# Interface edits in a nanobody designed against a Pseudomonas winged helix-turn-helix protein

The target is a winged helix-turn-helix domain-containing protein from Pseudomonas.

Target sequence: MFGFSYADICLSALTRQVVCNARCVRLKPTGFNMLVFLMENAEQIVSRESLLFNVWGYSFDPGTKILEVQLNYLRKNLVTLQSSIVIQTIRGRGLRLYRSDVR

Starting nanobody, numbered sequentially: EVQLQESGGGLVQAGGSLRLSCAASGRTFSIIAMGWFRQAPGKEREFVAEIWRRSGSTYYADSVKGRFTISRDNAKNTVYLQMNSLKPEDTAVYYCAAASYHNDGYGYWGQGTQVTVSS

All structures and outcomes here are computed predictions, and none was measured experimentally.

## 1. S57N/G105I

S57N replaces a CDR2 serine hydrogen-bonded to the backbone of target Gly3, and G105I a CDR3 glycine that grazes target Ala13. The mutant ranks far lower than its parent, the starting design. No reliable binding mode emerges, possibly because one or both sites lack room for a larger side chain.

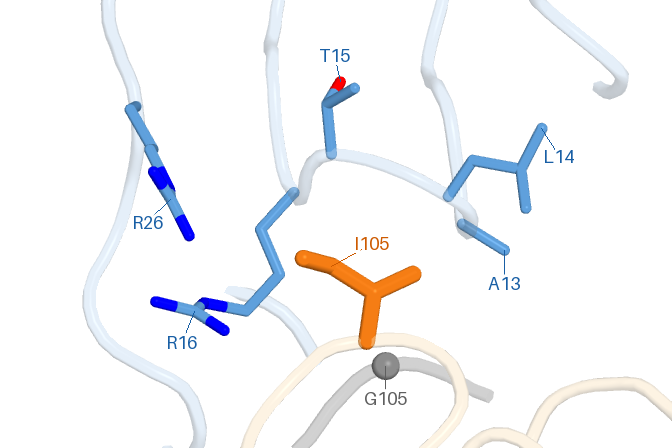
G105I near target Ala13, Leu14 and Arg16, with the old side chain in gray, the new one in orange and target residues in blue. Dashes in these pictures mark polar contacts in a single prediction; the text follows the consensus of the predictions, so the two can differ.

## 2. E50Y

Binder Glu50, in CDR2, lightly contacts target Met1, Gly3, Ala13 and Leu14. With tyrosine here, the design ranks far lower and cannot be placed with confidence. The ring may crowd the target's loops, or the carboxylate may matter more than its faint contacts suggest.

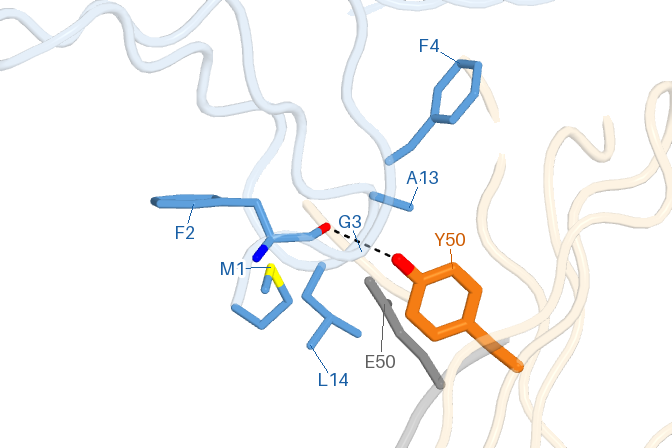
E50Y with target Met1, Gly3, Ala13 and Leu14.

## 3. I32V/Y101D

I32V shortens a CDR1 side chain resting on target Val36. Y101D replaces a CDR3 tyrosine that lies along target Asn33, Val36 and Phe37, hydrogen-bonding to Glu40 and, through its backbone, to Asn33. The pair ranks far lower, with no dependable pose. Aspartate probably covers this helix poorly and may repel target Glu40, though the valine could contribute.

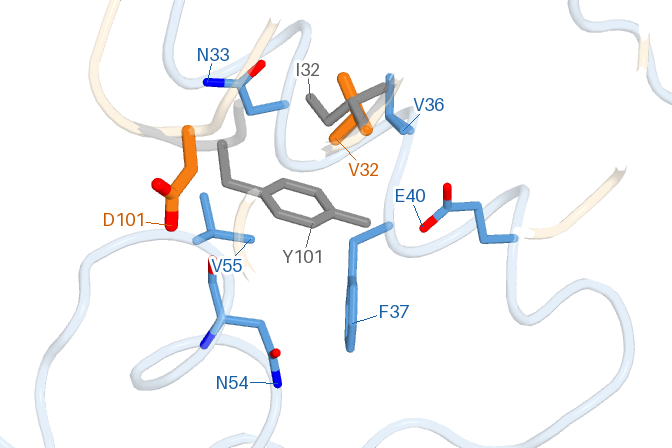
I32V/Y101D superposed on the parent's pose, with target Asn33, Val36, Phe37 and Glu40.

## 4. I32V/Y101H/H102T

I32V and Y101H alter the same helix-facing positions, while H102T replaces a CDR3 histidine that skims target Asn33, Asn54, Val55 and Gly57. This mutant also ranks far lower, and its placement is uncertain. Histidine may be too short to reach target Glu40, but I32V recurs as well, so the cause is unresolved.

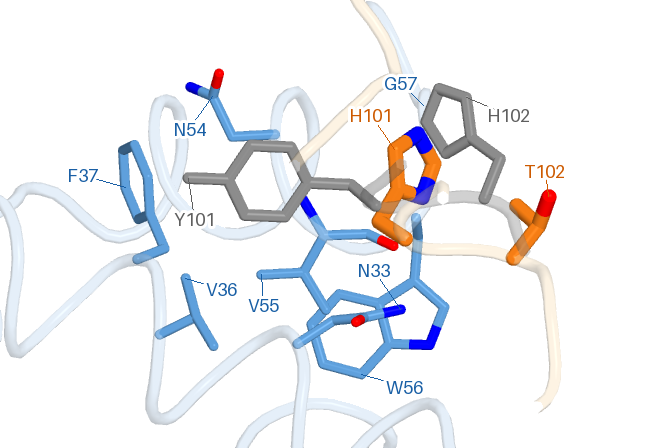
Y101H/H102T with target Asn33, Phe37, Asn54 and Val55.

## 5. R54N/H102Q

R54N replaces a CDR2 arginine that leans on target Glu40 and hydrogen-bonds to Asn41, and H102Q changes the loosely engaged histidine. The mutant ranks higher and becomes the parent. Binder Asn54 hydrogen-bonds to target Glu40, and binder Gln102 to the backbone of target Asn54. Both amides appear well placed for their partners, although their contributions cannot be separated.

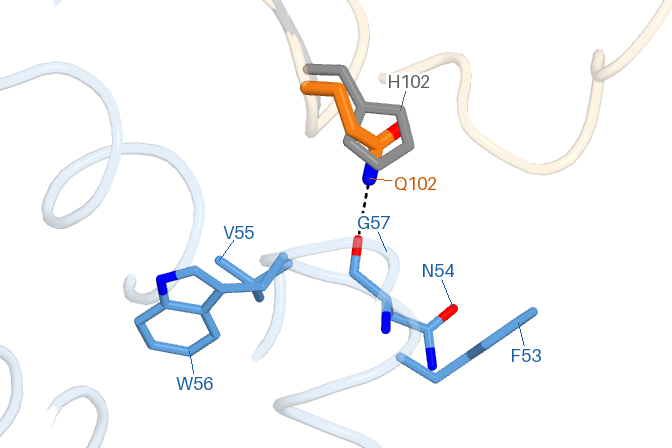
H102Q with target Phe53 through Gly57.

## 6. G107L

Binder Gly107, in CDR3, has no persistent target contact. Leucine in its place ranks lower than the parent. It finds no steady partner either, and binder Tyr101 loses contact with target Asn54. A shift in the loop is possible, but the contacts explain little.

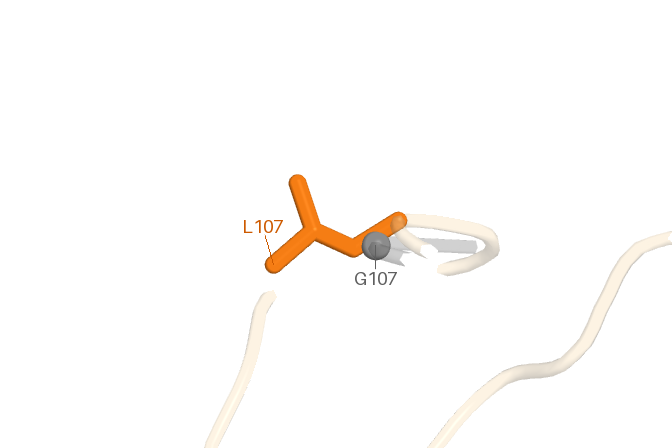
G107L, with no target residue close enough to draw.

## 7. W52F/S100A/G107L

W52F shrinks a CDR2 ring set among target Gly3, Phe4, Leu11, Ala13 and Val36. S100A changes a CDR3 serine that brushes target Asn33, and G107L again replaces the unengaged glycine. Together they rank higher and are carried forward.

Binder Phe52 occupies much the same hydrophobic patch, Ala100 stays marginal and Leu107 still has no steady contact. Binder Glu50 gains hydrogen bonds to target Ser12 and the Ala13 backbone, while Ile32 shifts from target Val36 to Asn33. Binder Phe29 leaves target Phe53, and Tyr101 loses its backbone hydrogen bond. The smaller ring may let CDR2 settle closer, although no mutant isolates it.

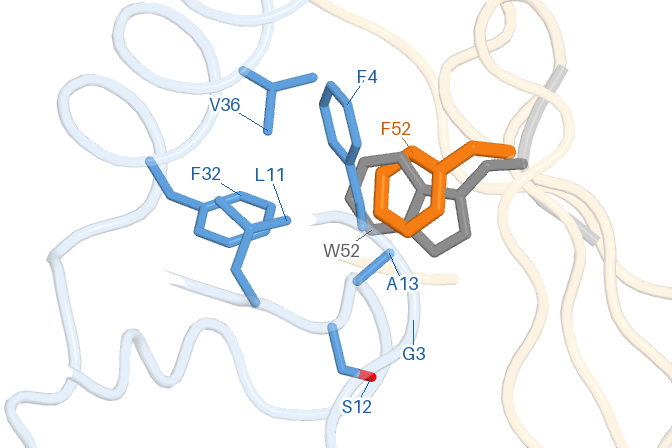
W52F with target Phe4, Leu11, Ser12, Ala13 and Val36.

## 8. Y59N/N103G

Y59N removes a CDR2 ring lying against target Phe2, and N103G strips a CDR3 residue whose backbone hydrogen-bonds to target Asn33. The result ranks lower. Both contacts persist, and binder Asn59 adds hydrogen bonds to the backbone of target Gly3 and Leu11, but Glu50 loses its bond to target Ser12. The new bonds may not offset that loss, the missing ring or a floppier CDR3.

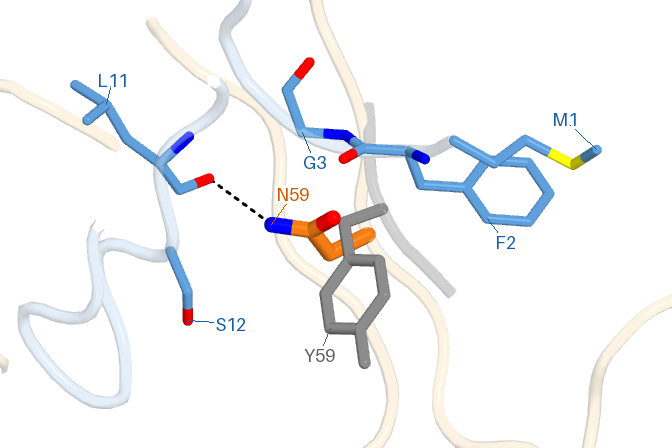
Y59N with target Phe2, Gly3, Leu11 and Ser12.

## 9. I32L/S57L/D104Q

In the parent, Ile32 touches target Asn33, Ser57 sits against target Gly3 and Phe4, and CDR3 Asp104 forms a salt bridge with target Arg16. I32L/S57L/D104Q ranks far lower and yields no trustworthy complex. Leucine cannot make the serine's hydrogen bond to target Gly3 and may be too large there, but the other edits cloud the interpretation.

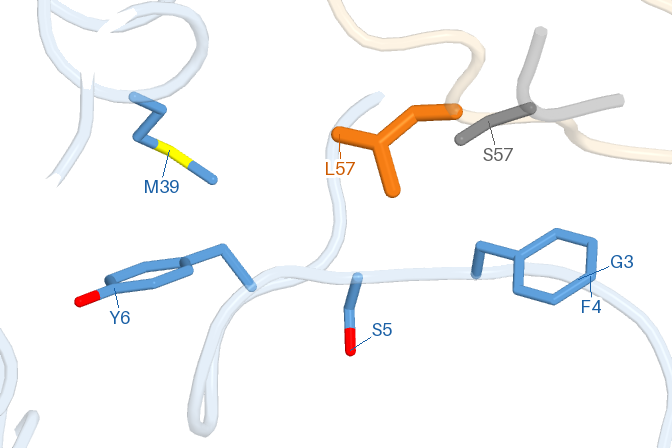
S57L with target Gly3, Phe4 and Tyr6.

## 10. T58I/N103Y

Binder Thr58, in CDR2, just reaches target Gly3, and Asn103 bonds to target Asn33 through its backbone. Changing them to isoleucine and tyrosine ranks far lower. Ile58 remains peripheral, Tyr103 keeps the backbone bond, and binder Ile32 slips off target Asn33. These modest changes do not account for so large a drop.

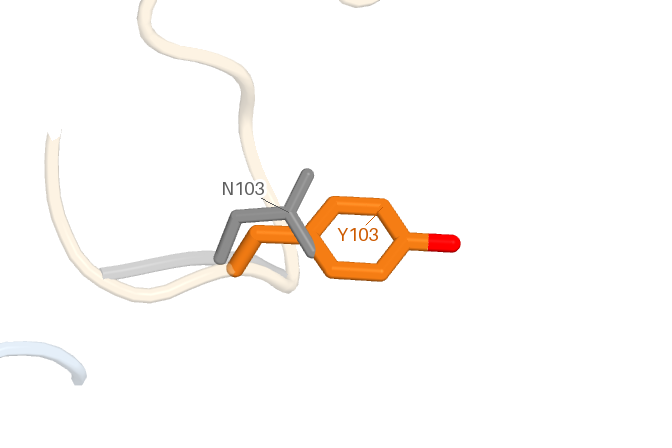
N103Y, with no target residue near enough to show.

## 11. A33L/S57M/Y101F

A33L enlarges a CDR1 alanine that grazes target Ala13, S57M lengthens the serine bonded to target Gly3, and Y101F removes the hydroxyl directed at target Glu40. The combination ranks far lower, without a credible pose. Crowding at either small residue or the loss of those hydrogen bonds could be responsible.

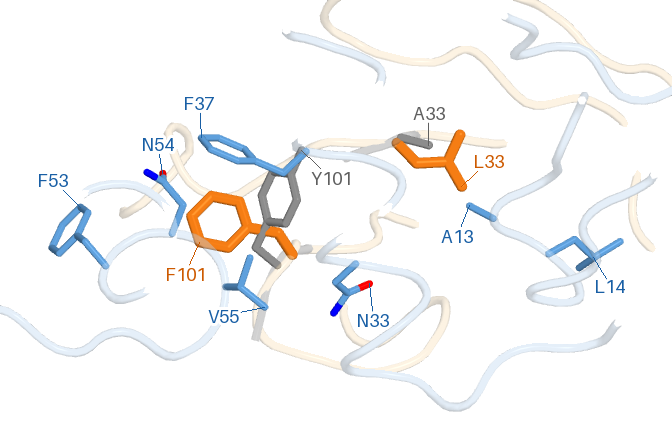
A33L/Y101F superposed on the parent's pose, with target Ala13, Leu14, Asn33 and Phe37.

## 12. E50V/F52L

E50V removes the carboxylate bonded to target Ser12 and Ala13, and F52L the ring set among target Phe4, Leu11, Ala13 and Val36. The mutant ranks far lower and has no well-defined binding mode. Like tyrosine earlier, valine probably cannot supply the glutamate's hydrogen bonds, and leucine may fill the hydrophobic patch less well.

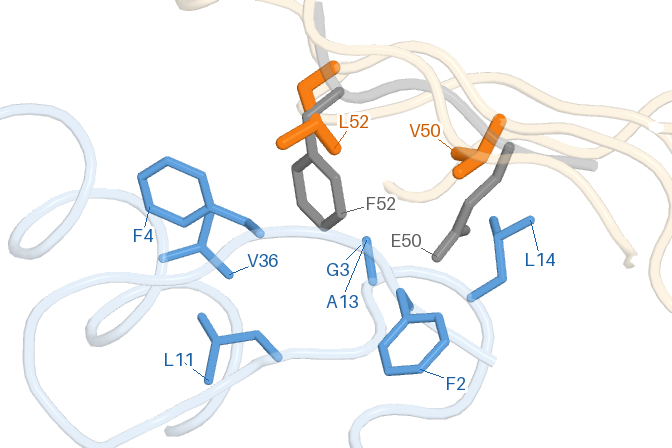
E50V/F52L with target Phe4, Leu11, Ala13 and Leu14.

## 13. Y59F/G105S

Y59F removes the hydroxyl from the ring beside target Phe2, and G105S adds a side chain near target Ala13. The design ranks far lower. Binder Phe59 contacts target Met1 and Phe2, and Ser105 hydrogen-bonds to the backbone of target Ala13 and Leu14, while Asp104 loses its salt bridge. CDR3 may need glycine's flexibility at 105, but the contacts alone do not explain the size of the decline.

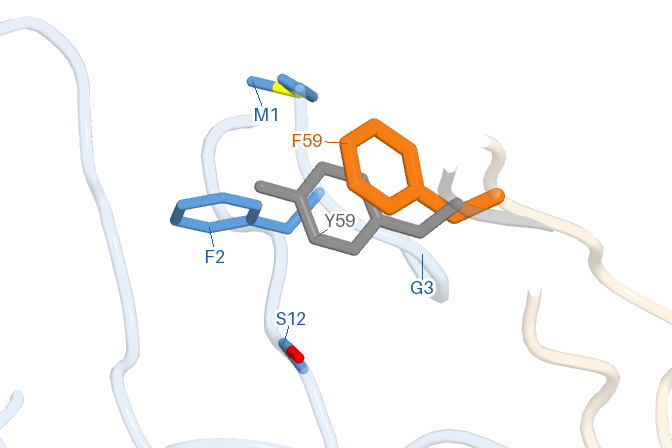
Y59F with target Met1, Phe2, Gly3 and Ser12.

## 14. I32L

Binder Ile32, which touches target Asn33, now changes to leucine on its own. The mutant ranks about level with the parent, which is retained. Leu32 also reaches target Val36, and binder Phe29 and Tyr101 recover their lost contacts, but Gln102 and Tyr106 leave target Gly57 and Leu14, respectively. The gains and losses seem to cancel, suggesting that the drop for mutant 9 arose from its other edits.

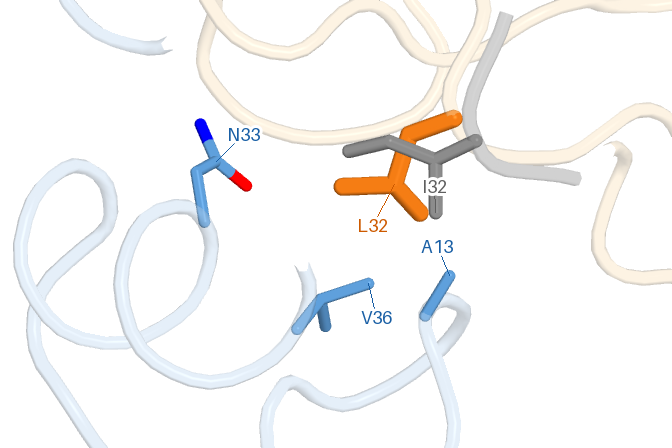
I32L with target Ala13, Asn33 and Val36.

## 15. Y106G

Binder Tyr106, in CDR3, rests against target Ala13 and Leu14. Replacing it with glycine ranks higher and gives the next parent.

Gly106 only skims target Arg16 and Pro29, but its surroundings rearrange. Binder Glu50 and Leu107 now contact target Leu14, framework Phe47 reaches target Thr15, and Ile32 regains target Val36. Binder Gln102 trades its bond to target Asn54 for bonds to the backbone of Phe53 and Val55. Removing the ring probably lets the target's Ala13–Thr15 loop seat more deeply. Binder Asn103 loses its backbone bond and Asp104 its salt bridge, so neither appears essential.

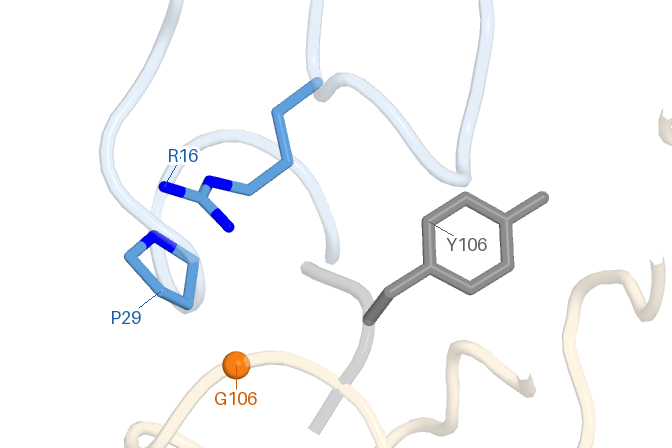
Y106G with target Arg16 and Pro29, the old binder superposed on the new pose.

## 16. N54R/Q102G

N54R restores arginine where asparagine hydrogen-bonds to target Glu40. Q102G deletes a side chain that bonds to the backbone of target Phe53 and lies against Trp56 and Gly57. This pair ranks lower. Binder Arg54 forms a salt bridge with target Glu40, while Gly102 keeps only the backbone bond to target Val55, and Ile32 loses target Val36. The salt bridge apparently does not compensate for the lost contacts.

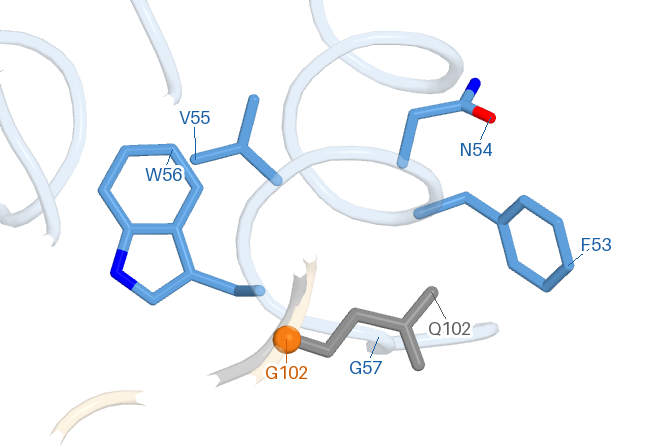
Q102G with target Phe53, Val55, Trp56 and Gly57.

## 17. F52Y/L107I

F52Y adds a hydroxyl to the ring against target Phe4, Leu11 and Ala13, and L107I rebranches the side chain touching target Leu14. The outcome is a far lower rank. Binder Tyr52 hydrogen-bonds to the backbone of target Ala13 but loses Leu11, and binder Ile32, Asn54 and Ser57 also shed contacts. The hydroxyl may displace CDR2, although Ile107, which still touches target Leu14, could share the blame.

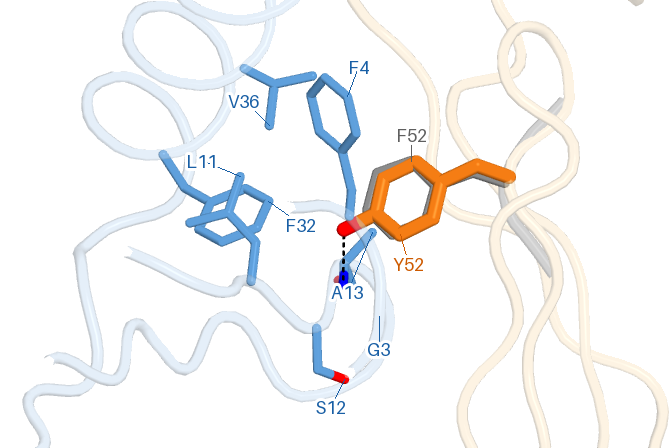
F52Y with target Phe4, Leu11, Ser12 and Ala13.

## 18. I32L/Q102L/L107I

I32L alters the contact with target Asn33 and Val36, Q102L removes the amide bonded to target Phe53, and L107I again changes the neighbor of target Leu14. The mutant ranks far lower. Binder Leu102 still meets target Trp56 and Gly57 but makes no hydrogen bonds, and Leu32 misses target Val36. The missing amide is a plausible cause, as is Ile107, which this mutant shares with the previous one.

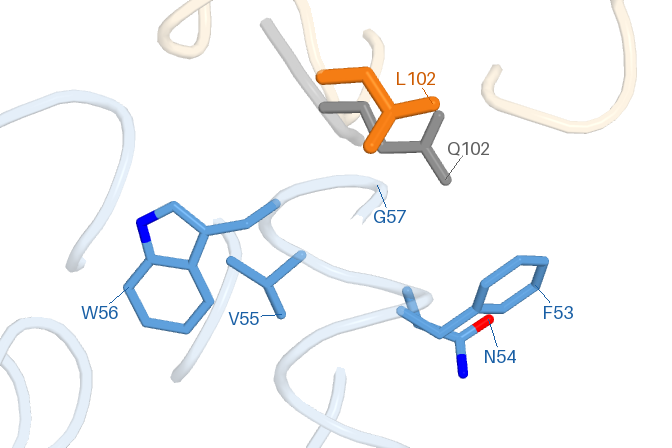
Q102L with target Phe53, Val55, Trp56 and Gly57.

## What the predictions favor

The best design is mutant 15, which carries W52F/R54N/S100A/H102Q/Y106G/G107L. It ranks far higher than the start, and its interface is predicted with confidence.

Final sequence: EVQLQESGGGLVQAGGSLRLSCAASGRTFSIIAMGWFRQAPGKEREFVAEIFRNSGSTYYADSVKGRFTISRDNAKNTVYLQMNSLKPEDTAVYYCAAAAYQNDGGLYWGQGTQVTVSS

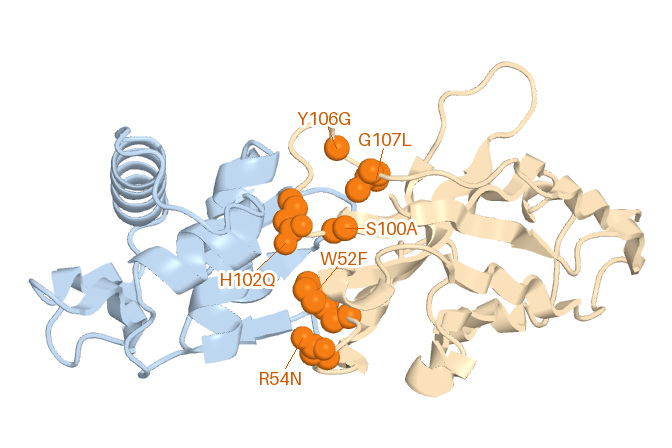
The final complex, with the target in pale blue, the binder in pale orange and side chains that differ from the start as orange spheres.

Along the target's N-terminal strands and loops, the predictions favor binder Glu50 bonding to Ser12 and the backbone of Ala13 and Leu14, and a nonpolar ring, Phe52, against Phe4, Leu11 and Ala13. A small Ser57 suits target Gly3, and Tyr59 covers target Phe2. Target Leu14 is best met by binder Phe37, Phe47 and Leu107, with glycine at 106 apparently making room.

On the target's helices, the favored binder residues are isoleucine or leucine at 32 beside Val36, Tyr101 across Asn33 and Phe37, and hydrogen-bond donors for Glu40 in Asn54 and Tyr101. Binder Gln102 supplies an amide for the backbone of target Phe53.

The predictions argue against replacing binder Glu50 or Tyr101, enlarging Ser57 or Gly105, and placing tyrosine or leucine at 52 or isoleucine at 107. Most of these cautions rest on combined edits and remain tentative. New hydrogen bonds and salt bridges do not by themselves raise the rank, and overall fit appears to matter more.